# Side-chain choices in a minibinder against a sugar ABC transporter ATPase

A binder at this site must cover exposed hydrophobic side chains while accommodating the charged ones among them. The target, a sugar ABC transporter ATPase from Burkholderiaceae (possibly a single domain of it), presents a helix bearing phenylalanine, alanine, glutamate and arginine, with strand and loop residues alongside. The binder is a helical protein of 65 residues. All structures here are models, and every effect on binding is a prediction drawn from them.

Target sequence: MKRFLLLLPAALLAACGSAPSSDSAASGSAPMIYVSSARPAHAIANCLDSRLSGTEQSQHNGVTDITVGSRSYFVTLTPSGGGSVVKVVRGTGSEPAEEAMRFAIARCVI

Starting binder sequence: DDEELEEVVEEFLREARRTIRKIIRLARRIRRNGASEEGVEELIREMIKFIIFSRIFLQPFLENQ

A model of the two together, with the target as the first chain:
């Protein structure tokens, strides 16, 4: 019986991330992407710079900010535990298309 | 516009297939060589990467449904 007990990643699923968002409507600027990555911020930033056009990067207080397409997307990379928390907020521009932006982020954070 | 979207989706699927093939290779290596801690951890890491990759790309299609 003891063998079965170690599968309690107690994972919480139940708790469901479901909730999700139940009240997230409170913020009209909810992030387009919010994810934790094991990659350090500089690696993610270099990857995005190589895959996306029109990127500008700046750093302050250890946080890396990347503006994509002038004002189309704003990426924030915050160091956390050897990796990074990645947040993307949509701006006013439309290039690149959201799907292309998501693909680029997805490739660079894994 | 619709053609560009389809192209991005096809690239996503192509990358997803590459990741799945790597996961399968790692699983086969474990079956052949035994389940070392390092091998199992590498497999789990690749599976987690695939889940994150897929969620980031697919999230908008799941929104509101």

Initially, the binder's first helix lays L5, V8, E11, F12 and E15 along the target helix, between E99 and R107. Its second helix contributes K49, I52, F53, I56, F57 and P60. Each trial mutates the reference, meaning the best design so far, and is compared with it.

## The face around target F103

Trial 1 changes F to L at position 53, and the variant is a comparable predicted binder. In the second helix, F53 rests against target F103, A106, R107 and I110. Leucine retains these contacts except the one with R107, and binder R18 now lies near that like-charged residue. A smaller hydrophobic side chain appears adequate here, but the starting design remains the reference.

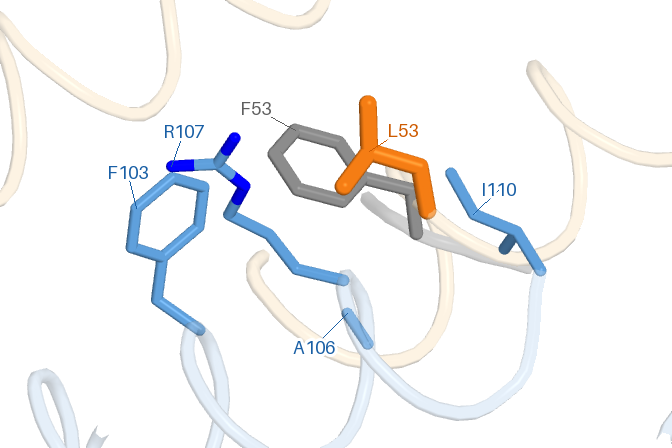
F to L at position 53 beside target F103, A106, R107 and I110, with the old side chain in gray, the new in orange and target residues in blue, as in all close-ups. These views use one predicted model apiece and draw its polar contacts as dashes; some don't hold up in repeat predictions, and the text doesn't count them.

In trial 2, E to V at position 11 gives a much poorer predicted binder. The first-helix glutamate lies against target F103, whereas the valine variant cannot be placed reliably on the target. Valine branches close to the backbone and may crowd this spot, although the contacts do not establish a cause.

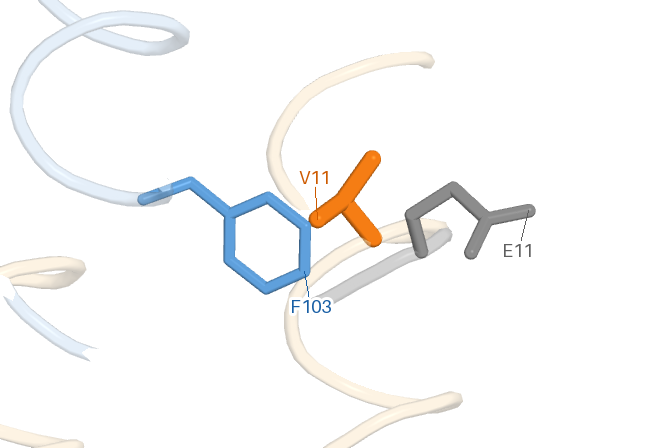
E to V at position 11 near target F103, with the variant overlaid on the earlier design's pose.

Trial 3 combines L to V at position 5, F to H at position 12 and Q to R at position 59, producing a far poorer predicted binder. In the reference, L5 meets target E99, F12 meets F103, and Q59 grazes R102. No dependable complex emerges for the variant. Reduced hydrophobic coverage or a new positive charge near R102 could be responsible, but the mutations cannot be separated.

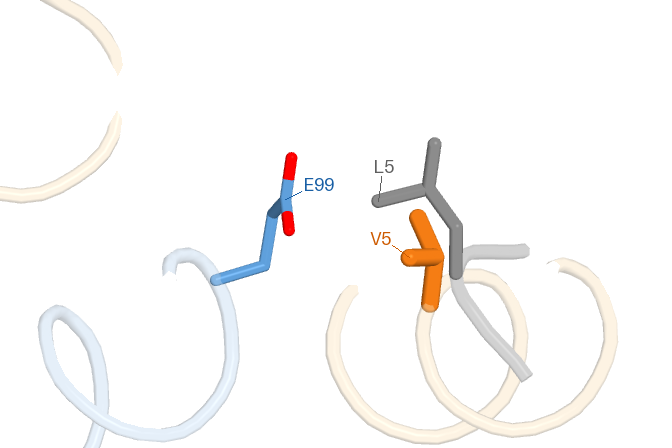
L to V at position 5, shown with target E99.

With only F to L at position 12, trial 4 is also a much poorer predicted binder. The reference's ring contact with target F103 gives way to an uncertain binding arrangement. Leucine is still hydrophobic, so the result suggests that the reach or flat shape of the ring matters.

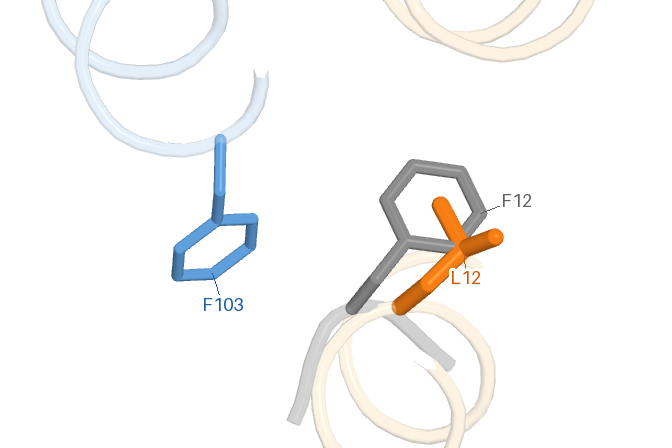
F to L at position 12 next to target F103.

## The second helix and target R102

Trial 5, P to D at position 60, yields a far poorer predicted binder. P60 sits against target R102, and although aspartate could in principle pair with that arginine, the model finds no convincing placement. Proline's nonpolar ring or its backbone constraint may be needed, and nearby target E98 and E99 could repel an acid.

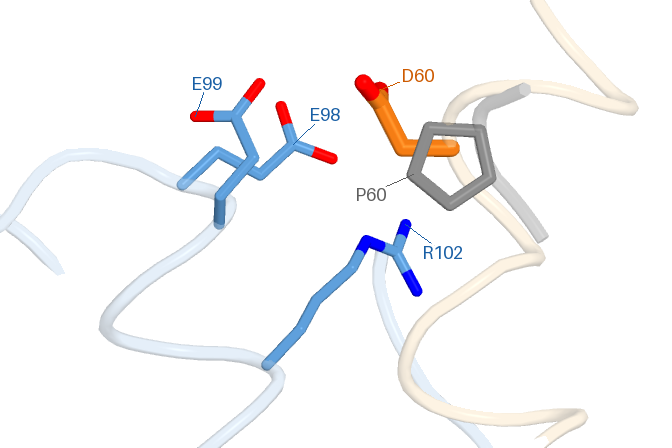
P to D at position 60 with target E98, E99 and R102.

Mutating F to W at position 57 in trial 6 makes a much poorer predicted binder. F57 nestles among target E99, R102 and F103, while the tryptophan variant has no well-defined bound position. The space plausibly accommodates little more than a plain phenyl ring.

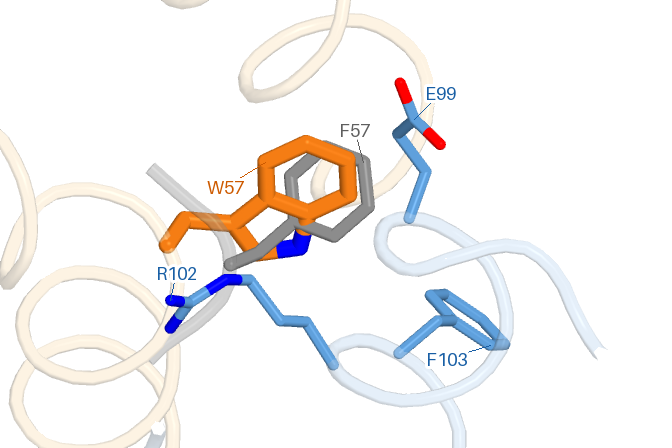
F to W at position 57 among target E99, R102 and F103.

Trial 7 brings together F to L at position 12, F to Y at position 53 and Q to A at position 59, and the result is a far poorer predicted binder. Both phenylalanines originally contact target F103, and Q59 only brushes R102. The variant's docking is unresolved. Since leucine at position 12 is damaging alone, this trial says little about the other mutations.

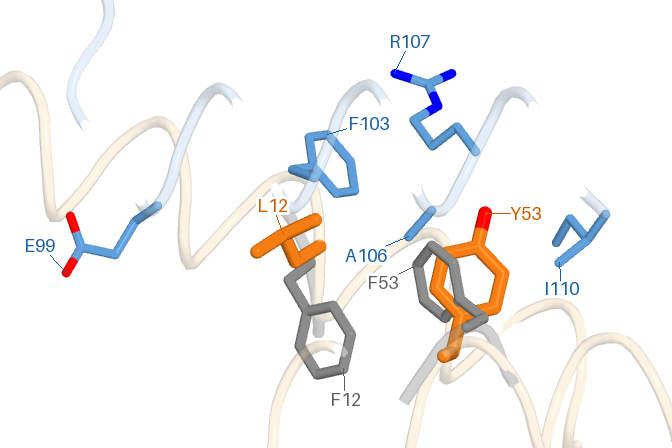
F to Y at position 53 and F to L at position 12, overlaid on the earlier pose near target F103, A106, R107 and I110.

## The first helix at target E99 and A100

After V to P at position 8, trial 8 is about as good a predicted binder as the reference. Proline touches target E99 and A100, just as valine does, although binder L5 loses contact with E99 and binder I56 with I105. Proline usually disrupts helices, and its tolerance here may reflect its nonpolar ring and its place near the helix start. The mutation is not retained.

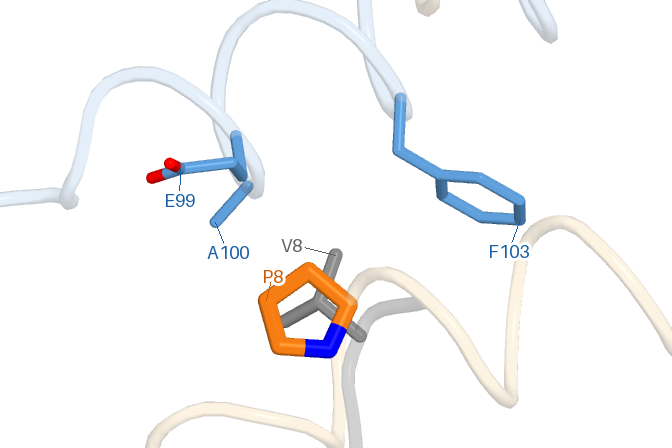
V to P at position 8 beside target E99, A100 and F103.

## The hydrophobic residues of the second helix

Trial 9 introduces F to Y at position 53 alone and is a poorer predicted binder. Tyrosine meets the same target residues as phenylalanine: F103, A106, R107 and I110. The contacts therefore do not account for the decline. Given that leucine is tolerated, one possibility is that the hydroxyl is costly to bury on this largely nonpolar surface.

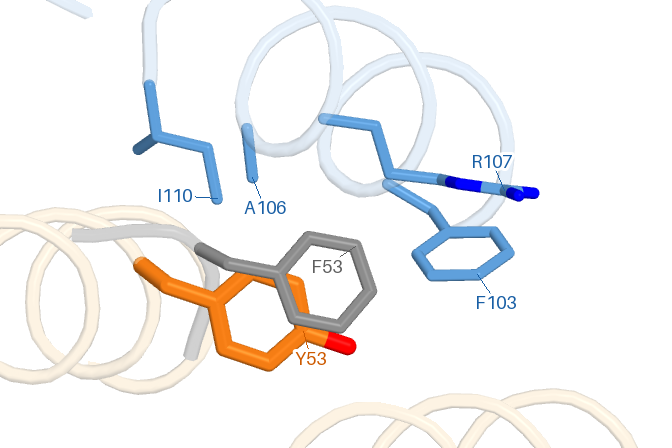
F to Y at position 53 against target F103, A106, R107 and I110.

A much poorer predicted binder results from trial 10, F to Y at position 57. The reference's fit against target E99, R102 and F103 is replaced by no trustworthy arrangement. Tyrosine and tryptophan both add bulk and a polar group, so either property could explain why this position rejects them.

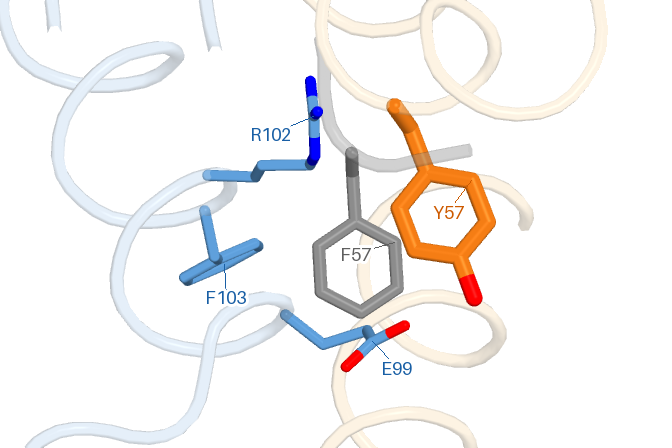
F to Y at position 57 with target E99, R102 and F103.

In trial 11, F to H at position 12, F to V at position 53 and I to F at position 56 together give a far poorer predicted binder. Besides altering two rings that meet target F103, the trial replaces I56, which reaches strand residues I33 and V35 and helix residues R102, I105 and A106. The backbone of I56 also hydrogen-bonds to R102. The variant cannot be positioned with confidence. Crowding at position 56 and lost packing at the other sites are both plausible, and neither is isolated.

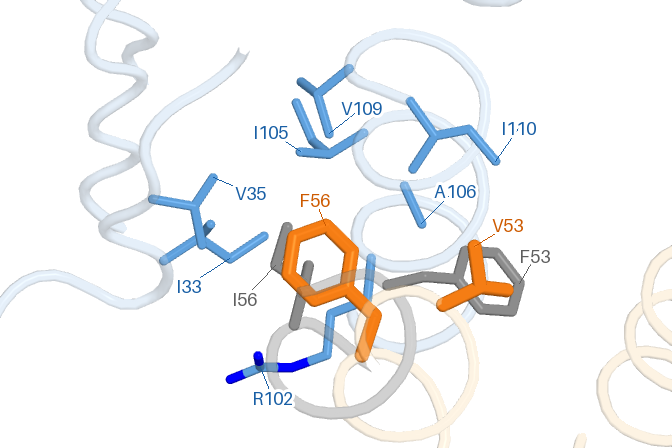
I to F at position 56 and F to V at position 53, with target residues including I33, V35, R102, I105 and A106.

## The rim from target E95 to I110

Trial 12 mutates E to R at position 4, E to R at position 6 and V to I at position 8, giving a better predicted binder. Where E4 has no persistent partner, R4 forms a salt bridge with target loop residue E95. Position 6 stays out of steady contact, and I8 keeps valine's contacts with E99 and A100. Charge complementarity and fuller packing may both contribute. All three mutations enter the reference.

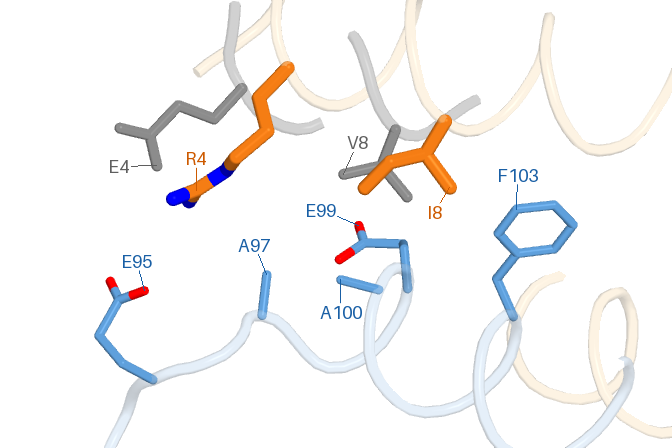
V to I at position 8 and E to R at position 4 near target E95, E99, A100 and F103.

Trial 13 is a better predicted binder after E to D at position 15, R to E at position 45 and R to E at position 55. D15 preserves glutamate's salt bridge to target R107 and also lies against F103, while binder E11 gains a bridge to R107. Positions 45 and 55 have no lasting target contact before or after. The shorter acid may sit better, or the added negative charge may help indirectly. The set is carried forward without credit to any single member.

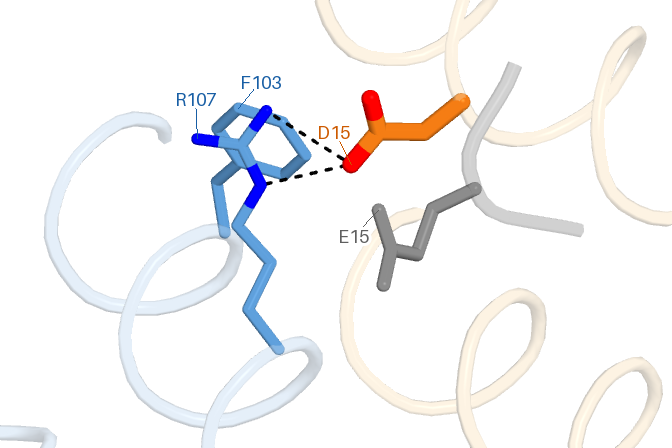
E to D at position 15 beside target F103 and R107.

Combining F to Y at position 12, F to L at position 50 and F to L at position 53 makes trial 14 a poorer predicted binder. Y12 still meets target F103, and position 50 remains without a steady target partner. L53 keeps F103 and A106 but loses R107 and I110. Binder R18 again approaches R107, and binder I56 slips off I105. Leucine at position 53 is neutral in the starting design, so the other mutations or the changed background may matter. The reference is unchanged.

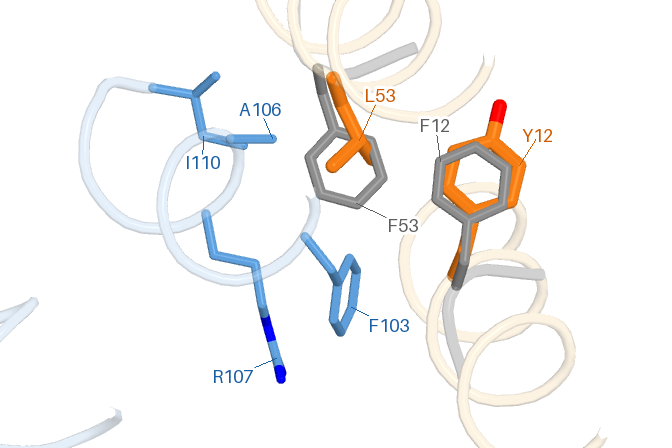
F to L at position 53 and F to Y at position 12 with target F103, A106, R107 and I110.

Trial 15, E to G at position 11, produces a better predicted binder. Glycine gives up the salt bridge to target R107 and makes only glancing contact with F103, so the contacts offer no direct explanation. Together with the valine result, albeit in an earlier background, this suggests that space beside F103 is tight. G11 joins the reference.

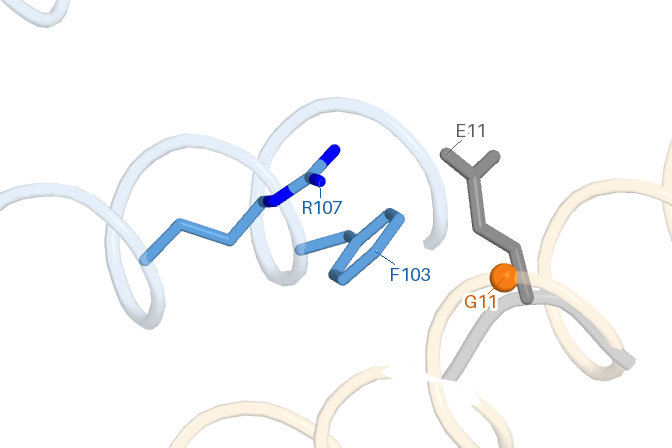
E to G at position 11 near target F103 and R107.

With T to I at position 19, trial 16 is a better predicted binder. T19, in the first helix, has no consistent target contact, while isoleucine just reaches target I110. It may extend the hydrophobic patch or steady the binder's own fold, since so light a contact is an incomplete explanation. The mutation is kept.

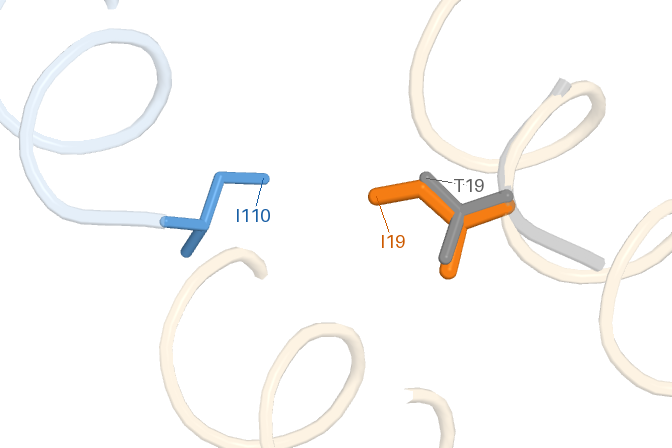
T to I at position 19 near target I110, with the old binder overlaid on the new pose.

## The interface as a whole

The best design is that of trial 16, a far better predicted binder than the start, with a confidently modeled interface. It carries R4, R6, I8, G11, D15, I19, E45 and E55.

Final binder sequence: DDERLREIVEGFLRDARRIIRKIIRLARRIRRNGASEEGVEELIEEMIKFIIFSEIFLQPFLENQ

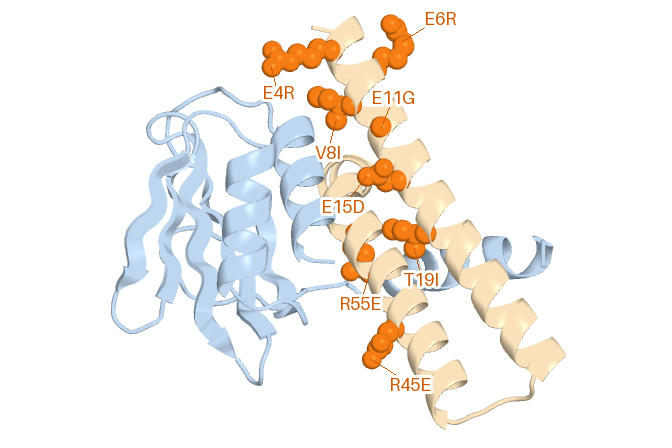
The final complex, with the target in pale blue, the binder in pale orange and side chains differing from the start as orange spheres.

The predictions favor a closely fitted hydrophobic center around target F103, with phenylalanine at binder positions 12 and 57 and a nonpolar residue at 53, where phenylalanine is retained and leucine alone is tolerated. Binder I56 spans the target's helix and strand, P60 rests on R102, and K49 and I52 cover I110, though of these only P60 is mutated singly. At the rim, the favored design has R4 opposite target E95, D15 opposite R107, L5 and I8 along E99, glycine at 11 and isoleucine at 19. The predictions argue against valine at 11, leucine at 12, tyrosine at 53, tyrosine or tryptophan at 57, and aspartate at 60.